# Shaping a minibinder along a strand of FKBP5

A histidine sat at the centre of the site on the FKBP-type domain of peptidyl-prolyl cis-trans isomerase FKBP5, from Saimiri boliviensis boliviensis. It offered a 92-residue minibinder both a backbone to pair with and a ring to rest against. All structures and binding effects described here were predicted by computation, and experiments might show otherwise.

Target sequence: GDRVYVHYNGKLANGKKFDSSHDRNEPFVFSIGKGQVIKAWDIGVATMKKGEICHLLCKPEYAYGATGSLPKIPSNATLFFEVELLDFK

Starting binder: MEEELKKIFDEAIEIVKNAKLEKGKDLRVELPEELKKKGYSIYFFVLGKETNKFGGYAIRYIKDEKGKELQKEFAKKITKVLEERIEKFENQ

Modelled complex:
Amino acid sequence: GDRVYVHYNGKLANGKKFDSSHDRNEPFVFSIGKGQVIKAWDIGVATMKKGEICHLLCKPEYAYGATGSLPKIPSNATLFFEVELLDFK
Amino acid sequence: MEEELKKIFDEAIEIVKNAKLEKGKDLRVELPEELKKKGYSIYFFVLGKETNKFGGYAIRYIKDEKGKELQKEFAKKITKVLEERIEKFENQ
């Protein structure tokens, strides 16, 4: 349950950006392994070391599933992330 | 030096093309030692052994400001290969 600090970019399969911590000019902070983020992030980020960059492909079963997340993430969307682990505490 | 690194990246791409994917098992692809020293790894993950659903992959590396453009190009190429491998695996 460490707190992790990341920067990330998220895109849909068509290349459209749906989210970015860079647009907010602040790191995104969450507690790893607590279900605060999509399943693919809890799995993928948990294995990172400080200073690593990770390119993640996340199938919908490990993201937002059939429900999606309005308005930007449609049903059954595969998501692509670039995540940089800045720190963990 | 850049041409040498490109050759090593091409070798890594061939390793990924031939990596064995198995139902219900996570896989960490062993890459050439030079890339492992730079922190590169590829990890496939699956949830639910009974479902045979592929959950995704991660391509990881330590940020290298001097090699940033080559890292981006490598990530693009390897992503294409991984997507093809996943599609093939799911269609079996």
């Amino acid at each position: 349950g460490d707190r992790v600090y990341v920067h990330y970019n998220g895109k849909l399969a068509n290349g459209k950006k749906f989210d970015s911590s860079h647009d907010r000019n602040e790191p995104f902070v969450f507690s790893i392994g607590k279900g605060q983020v999509i399943k693919a992030w809890d799995i993928g980020v948990a294995t990172m070391k400080k200073g690593e960059i990770c390119h993640l492909l996340c199938k919908p079963e490990y993201a937002y599933g059939a429900t999606g997340s309005l308005p930007k993430i449609p049903s059954n969307a595969t998501l692509f992330f670039e995540v940089e682990l800045l720190d963990f505490k | 030096m850049e041409e040498e690194l490109k050759k090593i990246f091409d070798e890594a791409i061939e390793i990924v093309k031939n990596a064995k994917l198995e139902k219900g098992k996570d896989l960490r692809v062993e890459l050439p030692e030079e890339l492992k020293k730079k922190g590169y790894s590829i990890y496939f993950f699956v949830l639910g052994k009974e479902t045979n659903k592929f959950g995704g992959y991660a391509i990881r590396y330590i940020k290298d400001e001097k090699g940033k453009e080559l890292q981006k190009e490598f990530a693009k190429k390897i992503t294409k290969v991984l997507e093809e491998r996943i599609e093939k695996f799911e269609n079996q």

That histidine, His55, lay along the stretch of target that paired with the binder's second strand. Binder Gly55, Tyr57, Ile59 and Tyr61 formed backbone hydrogen bonds with target Lys59, Leu57, His55 and Ile53, respectively. From the binder's first strand, Phe45 reached target Ala40, Ile43 and Tyr62. This design served as the current lead until a candidate outranked it.

## The loops beside the paired strands

The first candidate carried Val46Ile, which was expected to leave affinity about the same. In this binder loop, valine had only grazed target Tyr62, whereas isoleucine made a backbone hydrogen bond to it. Losses elsewhere, including the packing of binder Tyr61 on target Ile53, may have offset that gain. Valine stayed.

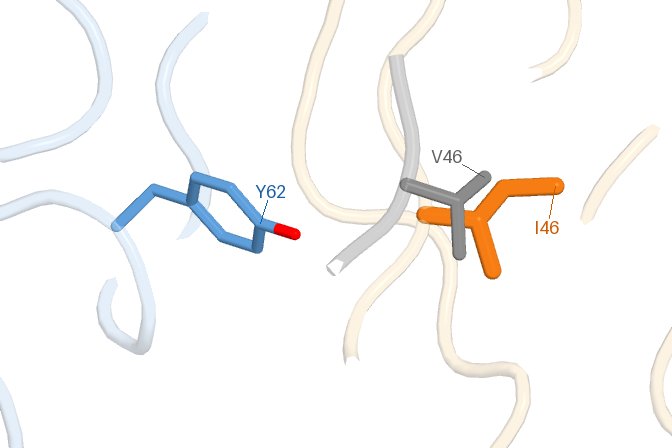
Binder Val46Ile beside target Tyr62, with the old side chain in gray, the new one in orange and the target residue in blue. Dashes in these pictures mark polar contacts in a single prediction; a bond that most other predictions lack is treated as absent in the text.

Lys63Arg was expected to make little difference to affinity. Arginine preserved the packing on target Ile53 and the salt bridge with Glu84, though the backbone bond to Gly51 disappeared. Either long, positive side chain seemed to suit this loop, and lysine remained.

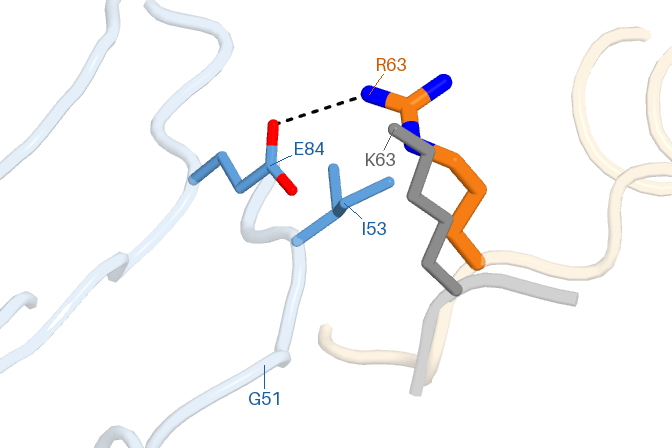
Binder Lys63Arg with target Gly51, Ile53 and Glu84.

Val46Gly was expected to enhance affinity greatly, and this candidate became the current lead. Like valine, glycine hardly met target Tyr62, so direct contact did not explain the gain. Elsewhere, binder Phe54 settled against target Leu57 and Lys59, and binder Ile59 against target His55, while some other packing was lost. Glycine may have allowed a loop shape that the beta-branched valine and isoleucine resisted.

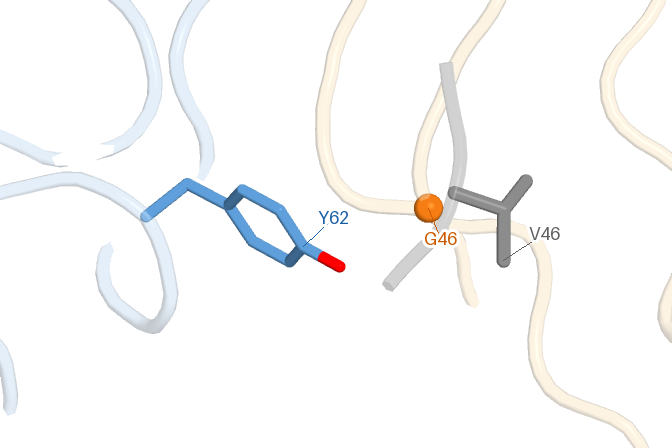
Binder Val46Gly next to target Tyr62.

## The binder's strands and the target helix

Tyr43Glu/Ala75Ile left expected affinity essentially unchanged and was not kept. Binder position 43, in the first strand, stayed at the fringe of target Ile43. In the binder's third helix, isoleucine made less contact with target His55 than alanine had. Binder Arg60 gained a hydrogen bond to the backbone of target Gly44 but lost its bond to the Thr47 backbone, suggesting an even trade.

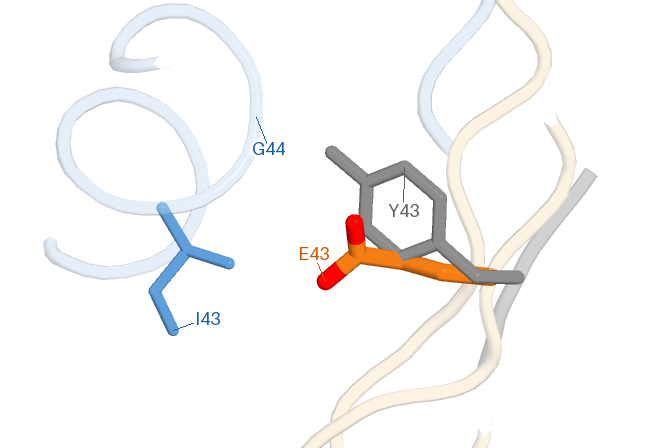
Binder Tyr43Glu near target Ile43 and Gly44.

With Arg60Lys, no appreciable shift in affinity was expected. From the second strand, arginine had hydrogen-bonded to target Ala46 and Thr47, lain against Met48, Glu52 and Cys54, and formed a salt bridge with Glu52. Lysine lost the bridge but bonded to Gly44 and Thr47 and still covered Met48 and Cys54. A long carbon chain with a hydrogen-donating tip appeared sufficient, and the current lead kept arginine.

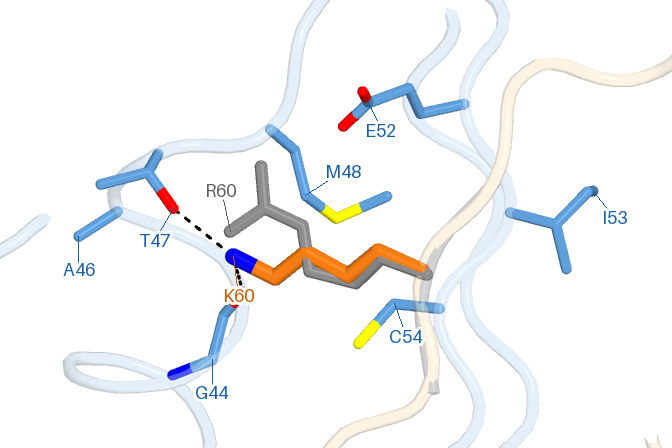
Binder Arg60Lys among target Gly44, Thr47, Met48, Glu52 and Cys54.

Tyr57Met was expected to be roughly neutral for affinity and was not adopted. Methionine gave up the ring's packing on target Leu57 while retaining the backbone hydrogen bond to it. Strand pairing apparently did not require an aromatic side chain here.

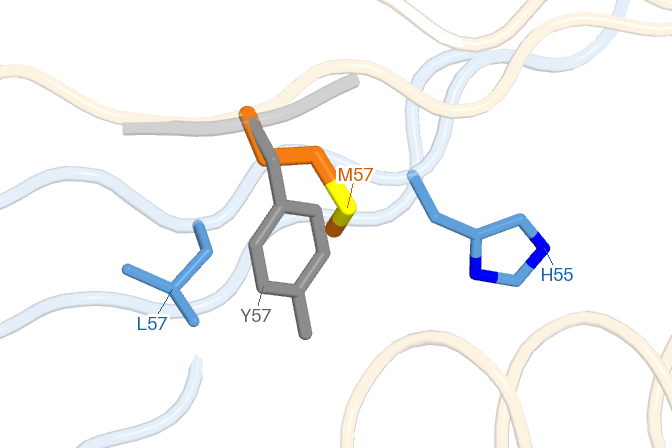
Binder Tyr57Met opposite target His55 and Leu57.

The candidate Gly46Asn/Arg60Lys/Ile62Arg was expected to bind about as well as the current lead, which stood. Binder Asn46 added a backbone hydrogen bond to target Tyr62, and binder Lys60 maintained the salt bridge with target Glu52. Loop position 62 of the binder only skimmed the target with either residue. Asparagine tolerates some backbone angles typical of glycine, which may explain why it was accommodated.

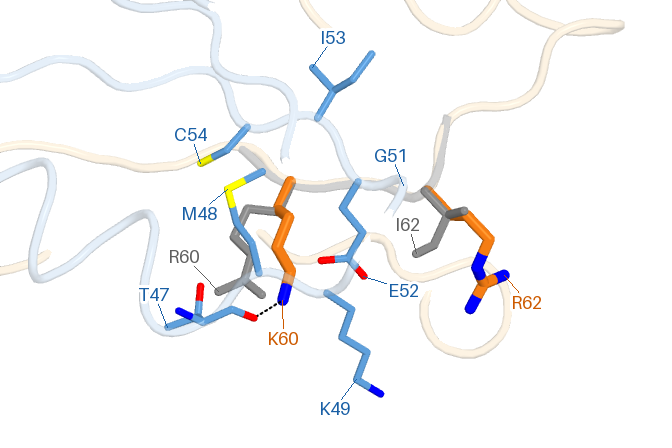
Binder Arg60Lys/Ile62Arg with target Thr47, Met48, Gly51, Glu52 and Cys54.

Phe45Gln was expected to reduce affinity, though with some doubt, and phenylalanine was retained. Its ring had touched target Ala40, Ile43, Leu56 and Tyr62, whereas glutamine reached only Ile43 and Tyr62. A polar amide was probably a poorer match for this largely hydrophobic patch, even though the neighbouring binder loop gained contacts with target Glu61 and Tyr62.

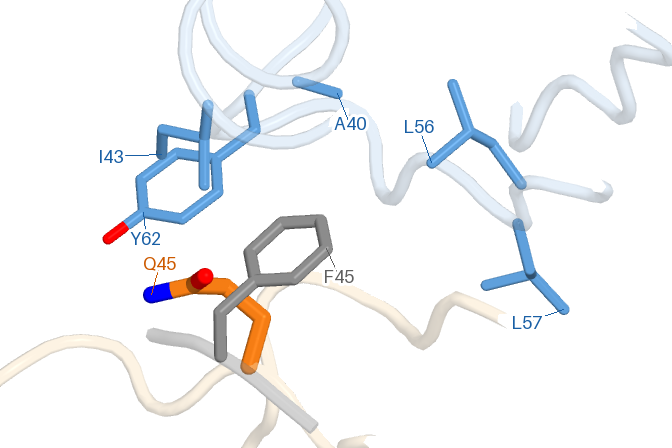
Binder Phe45Gln against target Ala40, Ile43, Leu56 and Tyr62.

For Phe45Met/Gly46Ile/Arg60Phe, a large reduction in affinity was expected, and the candidate was dropped. No reliable bound arrangement emerged, so its contacts could not be read. The substitutions removed the ring from the hydrophobic patch, returned a branched residue to the loop and took away the polar partner of target Thr47 and Glu52. Any of these could have contributed.

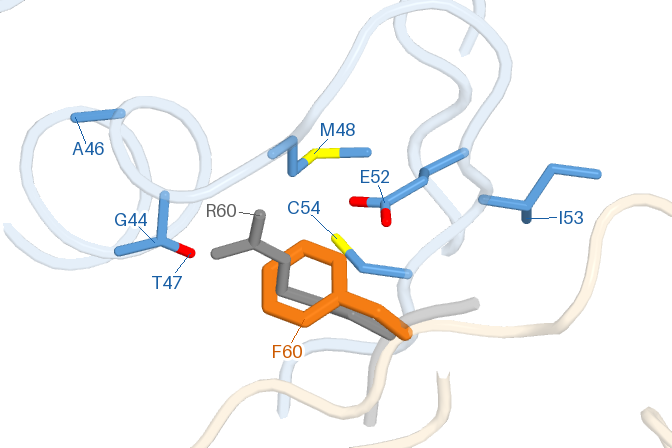
Binder Arg60Phe with target Thr47, Met48, Glu52 and Cys54.

Arg60Lys/Ile62Asn was expected to hold affinity near its existing level and was not carried forward. Lysine reproduced much of arginine's role, bonding to the backbone of target Thr47, leaning on Met48 and pairing with the charge of Glu52. Binder Asn62 remained as peripheral as isoleucine had been, consistent with a permissive position.

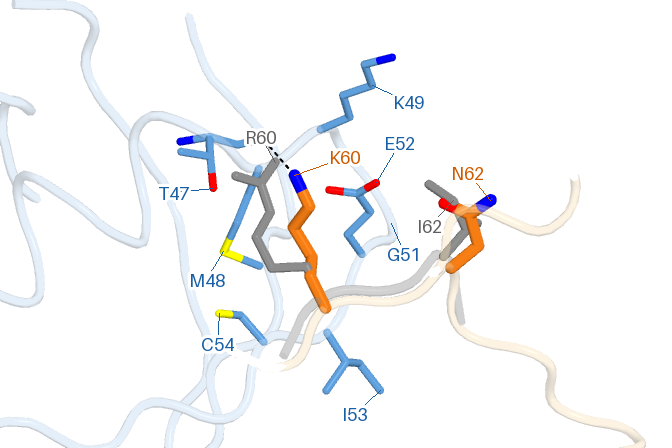
Binder Arg60Lys/Ile62Asn beside target Thr47, Met48, Gly51 and Glu52.

## The second strand and its flanks

Phe54Val/Ile62Lys/Ala75Ile was expected to enhance affinity, and all three substitutions entered the current lead. In the binder's loops, Val54 gave up phenylalanine's packing on target Leu57 and Lys59, and Lys62 scarcely reached target Glu52. Binder Ile75 rested on target His55, as alanine had, while Glu83 in the same helix gained contact with target Leu57 and Phe80. The helix may have seated better, but no single substitution could be credited.

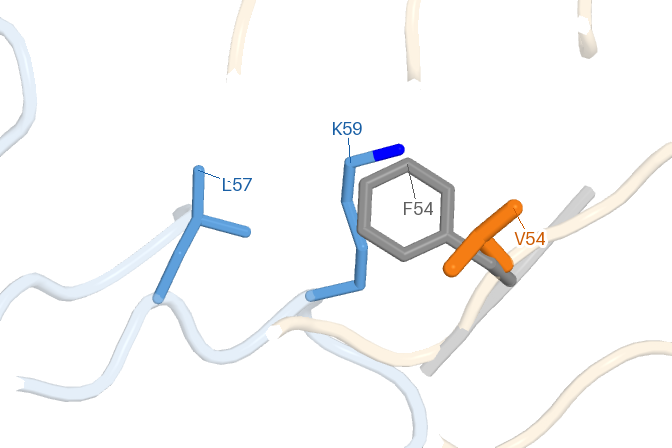
Binder Phe54Val near target Leu57 and Lys59.

Gly46Pro/Val54Phe/Arg60Gly was expected to reduce affinity sharply and was set aside. Binder Pro46 and Phe54 made backbone hydrogen bonds to target Tyr62 and Lys59, respectively, but Gly60 lost arginine's whole network with target Thr47, Met48 and Glu52. The salt bridge from binder Lys63 to target Glu84 also vanished. Removing the long side chain was a plausible cause, although proline's rigidity could have mattered too.

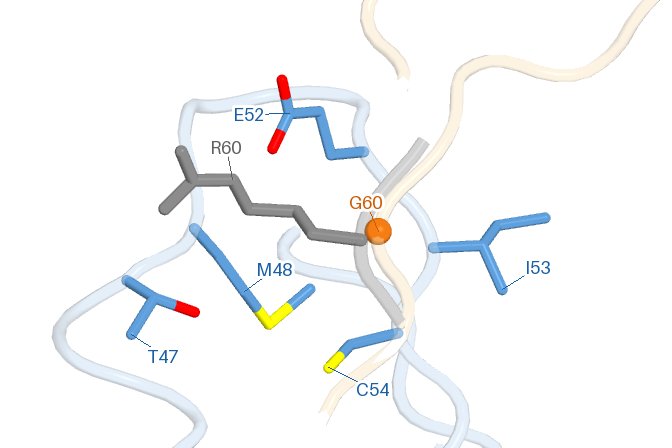
Binder Arg60Gly facing target Thr47, Met48, Glu52, Ile53 and Cys54.

With Tyr57Asp, expected affinity fell steeply, so tyrosine stayed. It had provided both backbone pairing and packing with target Leu57, and the aspartate variant could not be placed on the target with confidence. Because methionine had been tolerated without that packing, loss of the ring alone seemed an unlikely explanation. Aspartate more likely interfered by putting charge beside a hydrophobic surface or by favouring a strand poorly.

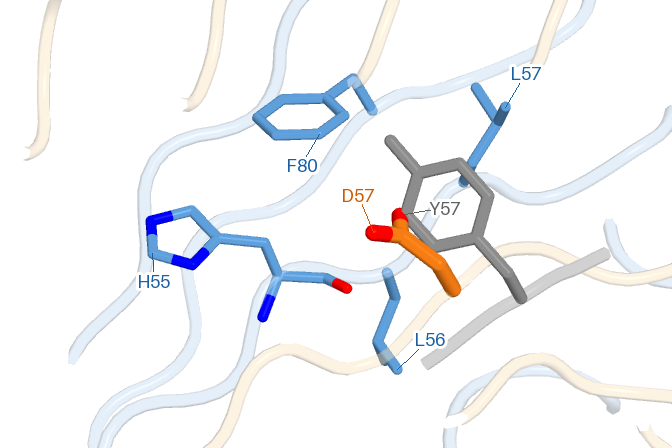
Binder Tyr57Asp with target His55, Leu56, Leu57 and Phe80.

Gly55Tyr was expected to have little effect on affinity, and glycine remained. Tyrosine kept the backbone bond with target Lys59 and added packing against Lys59, Glu61 and Tyr62. Meanwhile, binder Glu83 lost its contact with target Leu57 and Phe80. There was room for a ring at this end of the strand, but the gains and losses may have cancelled.

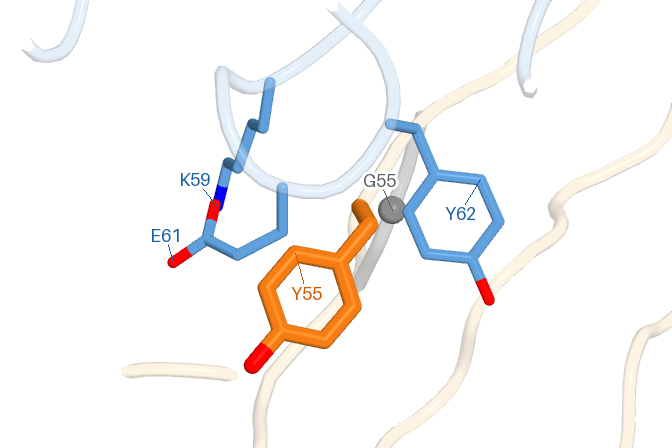
Binder Gly55Tyr alongside target Lys59, Glu61 and Tyr62.

## The rim of the interface

Ile8Tyr/Tyr43Glu was expected to enhance affinity slightly and was carried forward. Binder position 8, in the first helix, had no lasting target contact before or after, and Glu43 only brushed target Ile43. Binder Tyr57 and Ile59 gained packing on target Leu56 and His55, respectively, while binder Arg60 shifted from the backbone of target Thr47 to that of Gly44. The benefit seemed indirect. Tyr43Glu had earlier appeared in a neutral pair, but neither substitution was tested alone.

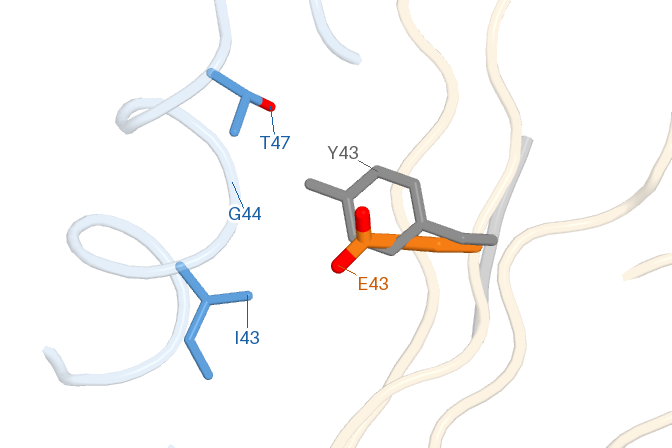
Binder Tyr43Glu beside target Ile43, Gly44 and Thr47.

## The interface as a whole

That candidate was the best overall. It differed from the start by Ile8Tyr/Tyr43Glu/Val46Gly/Phe54Val/Ile62Lys/Ala75Ile, which together were expected to enhance affinity greatly, and its interface was modelled with confidence.

Final binder: MEEELKKYFDEAIEIVKNAKLEKGKDLRVELPEELKKKGYSIEFFGLGKETNKVGGYAIRYKKDEKGKELQKEFIKKITKVLEERIEKFENQ

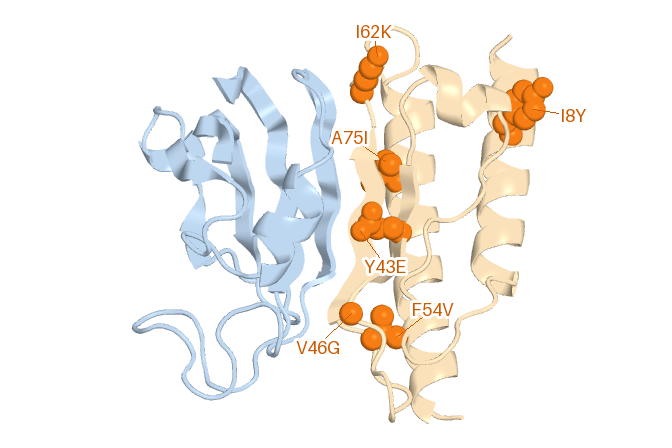
The final complex, with the target in pale blue, the binder in pale orange and side chains that differ from the start as orange spheres.

The predictions favoured a binder whose positions 55, 57, 59 and 61 paired through their backbones with the target from Lys59 to Ile53. Around that core, they preferred a hydrophobic ring at binder position 45, facing target Ala40, Ile43 and Tyr62. Tyrosine or methionine suited binder position 57, and arginine or lysine suited position 60, reaching target Thr47 and Met48. The binder's third helix covered target His55, Leu57 and Phe80, while salt bridges joined binder Lys63 to target Glu84 and binder Glu90 to target Lys59.

The clearest predicted gain from a single substitution came from glycine at binder position 46, which hardly touched the target. The predictions argued against aspartate at binder position 57 and, less firmly, glutamine at 45. They also disfavoured combinations that restricted the loop at 46 while removing the long, positive side chain at 60.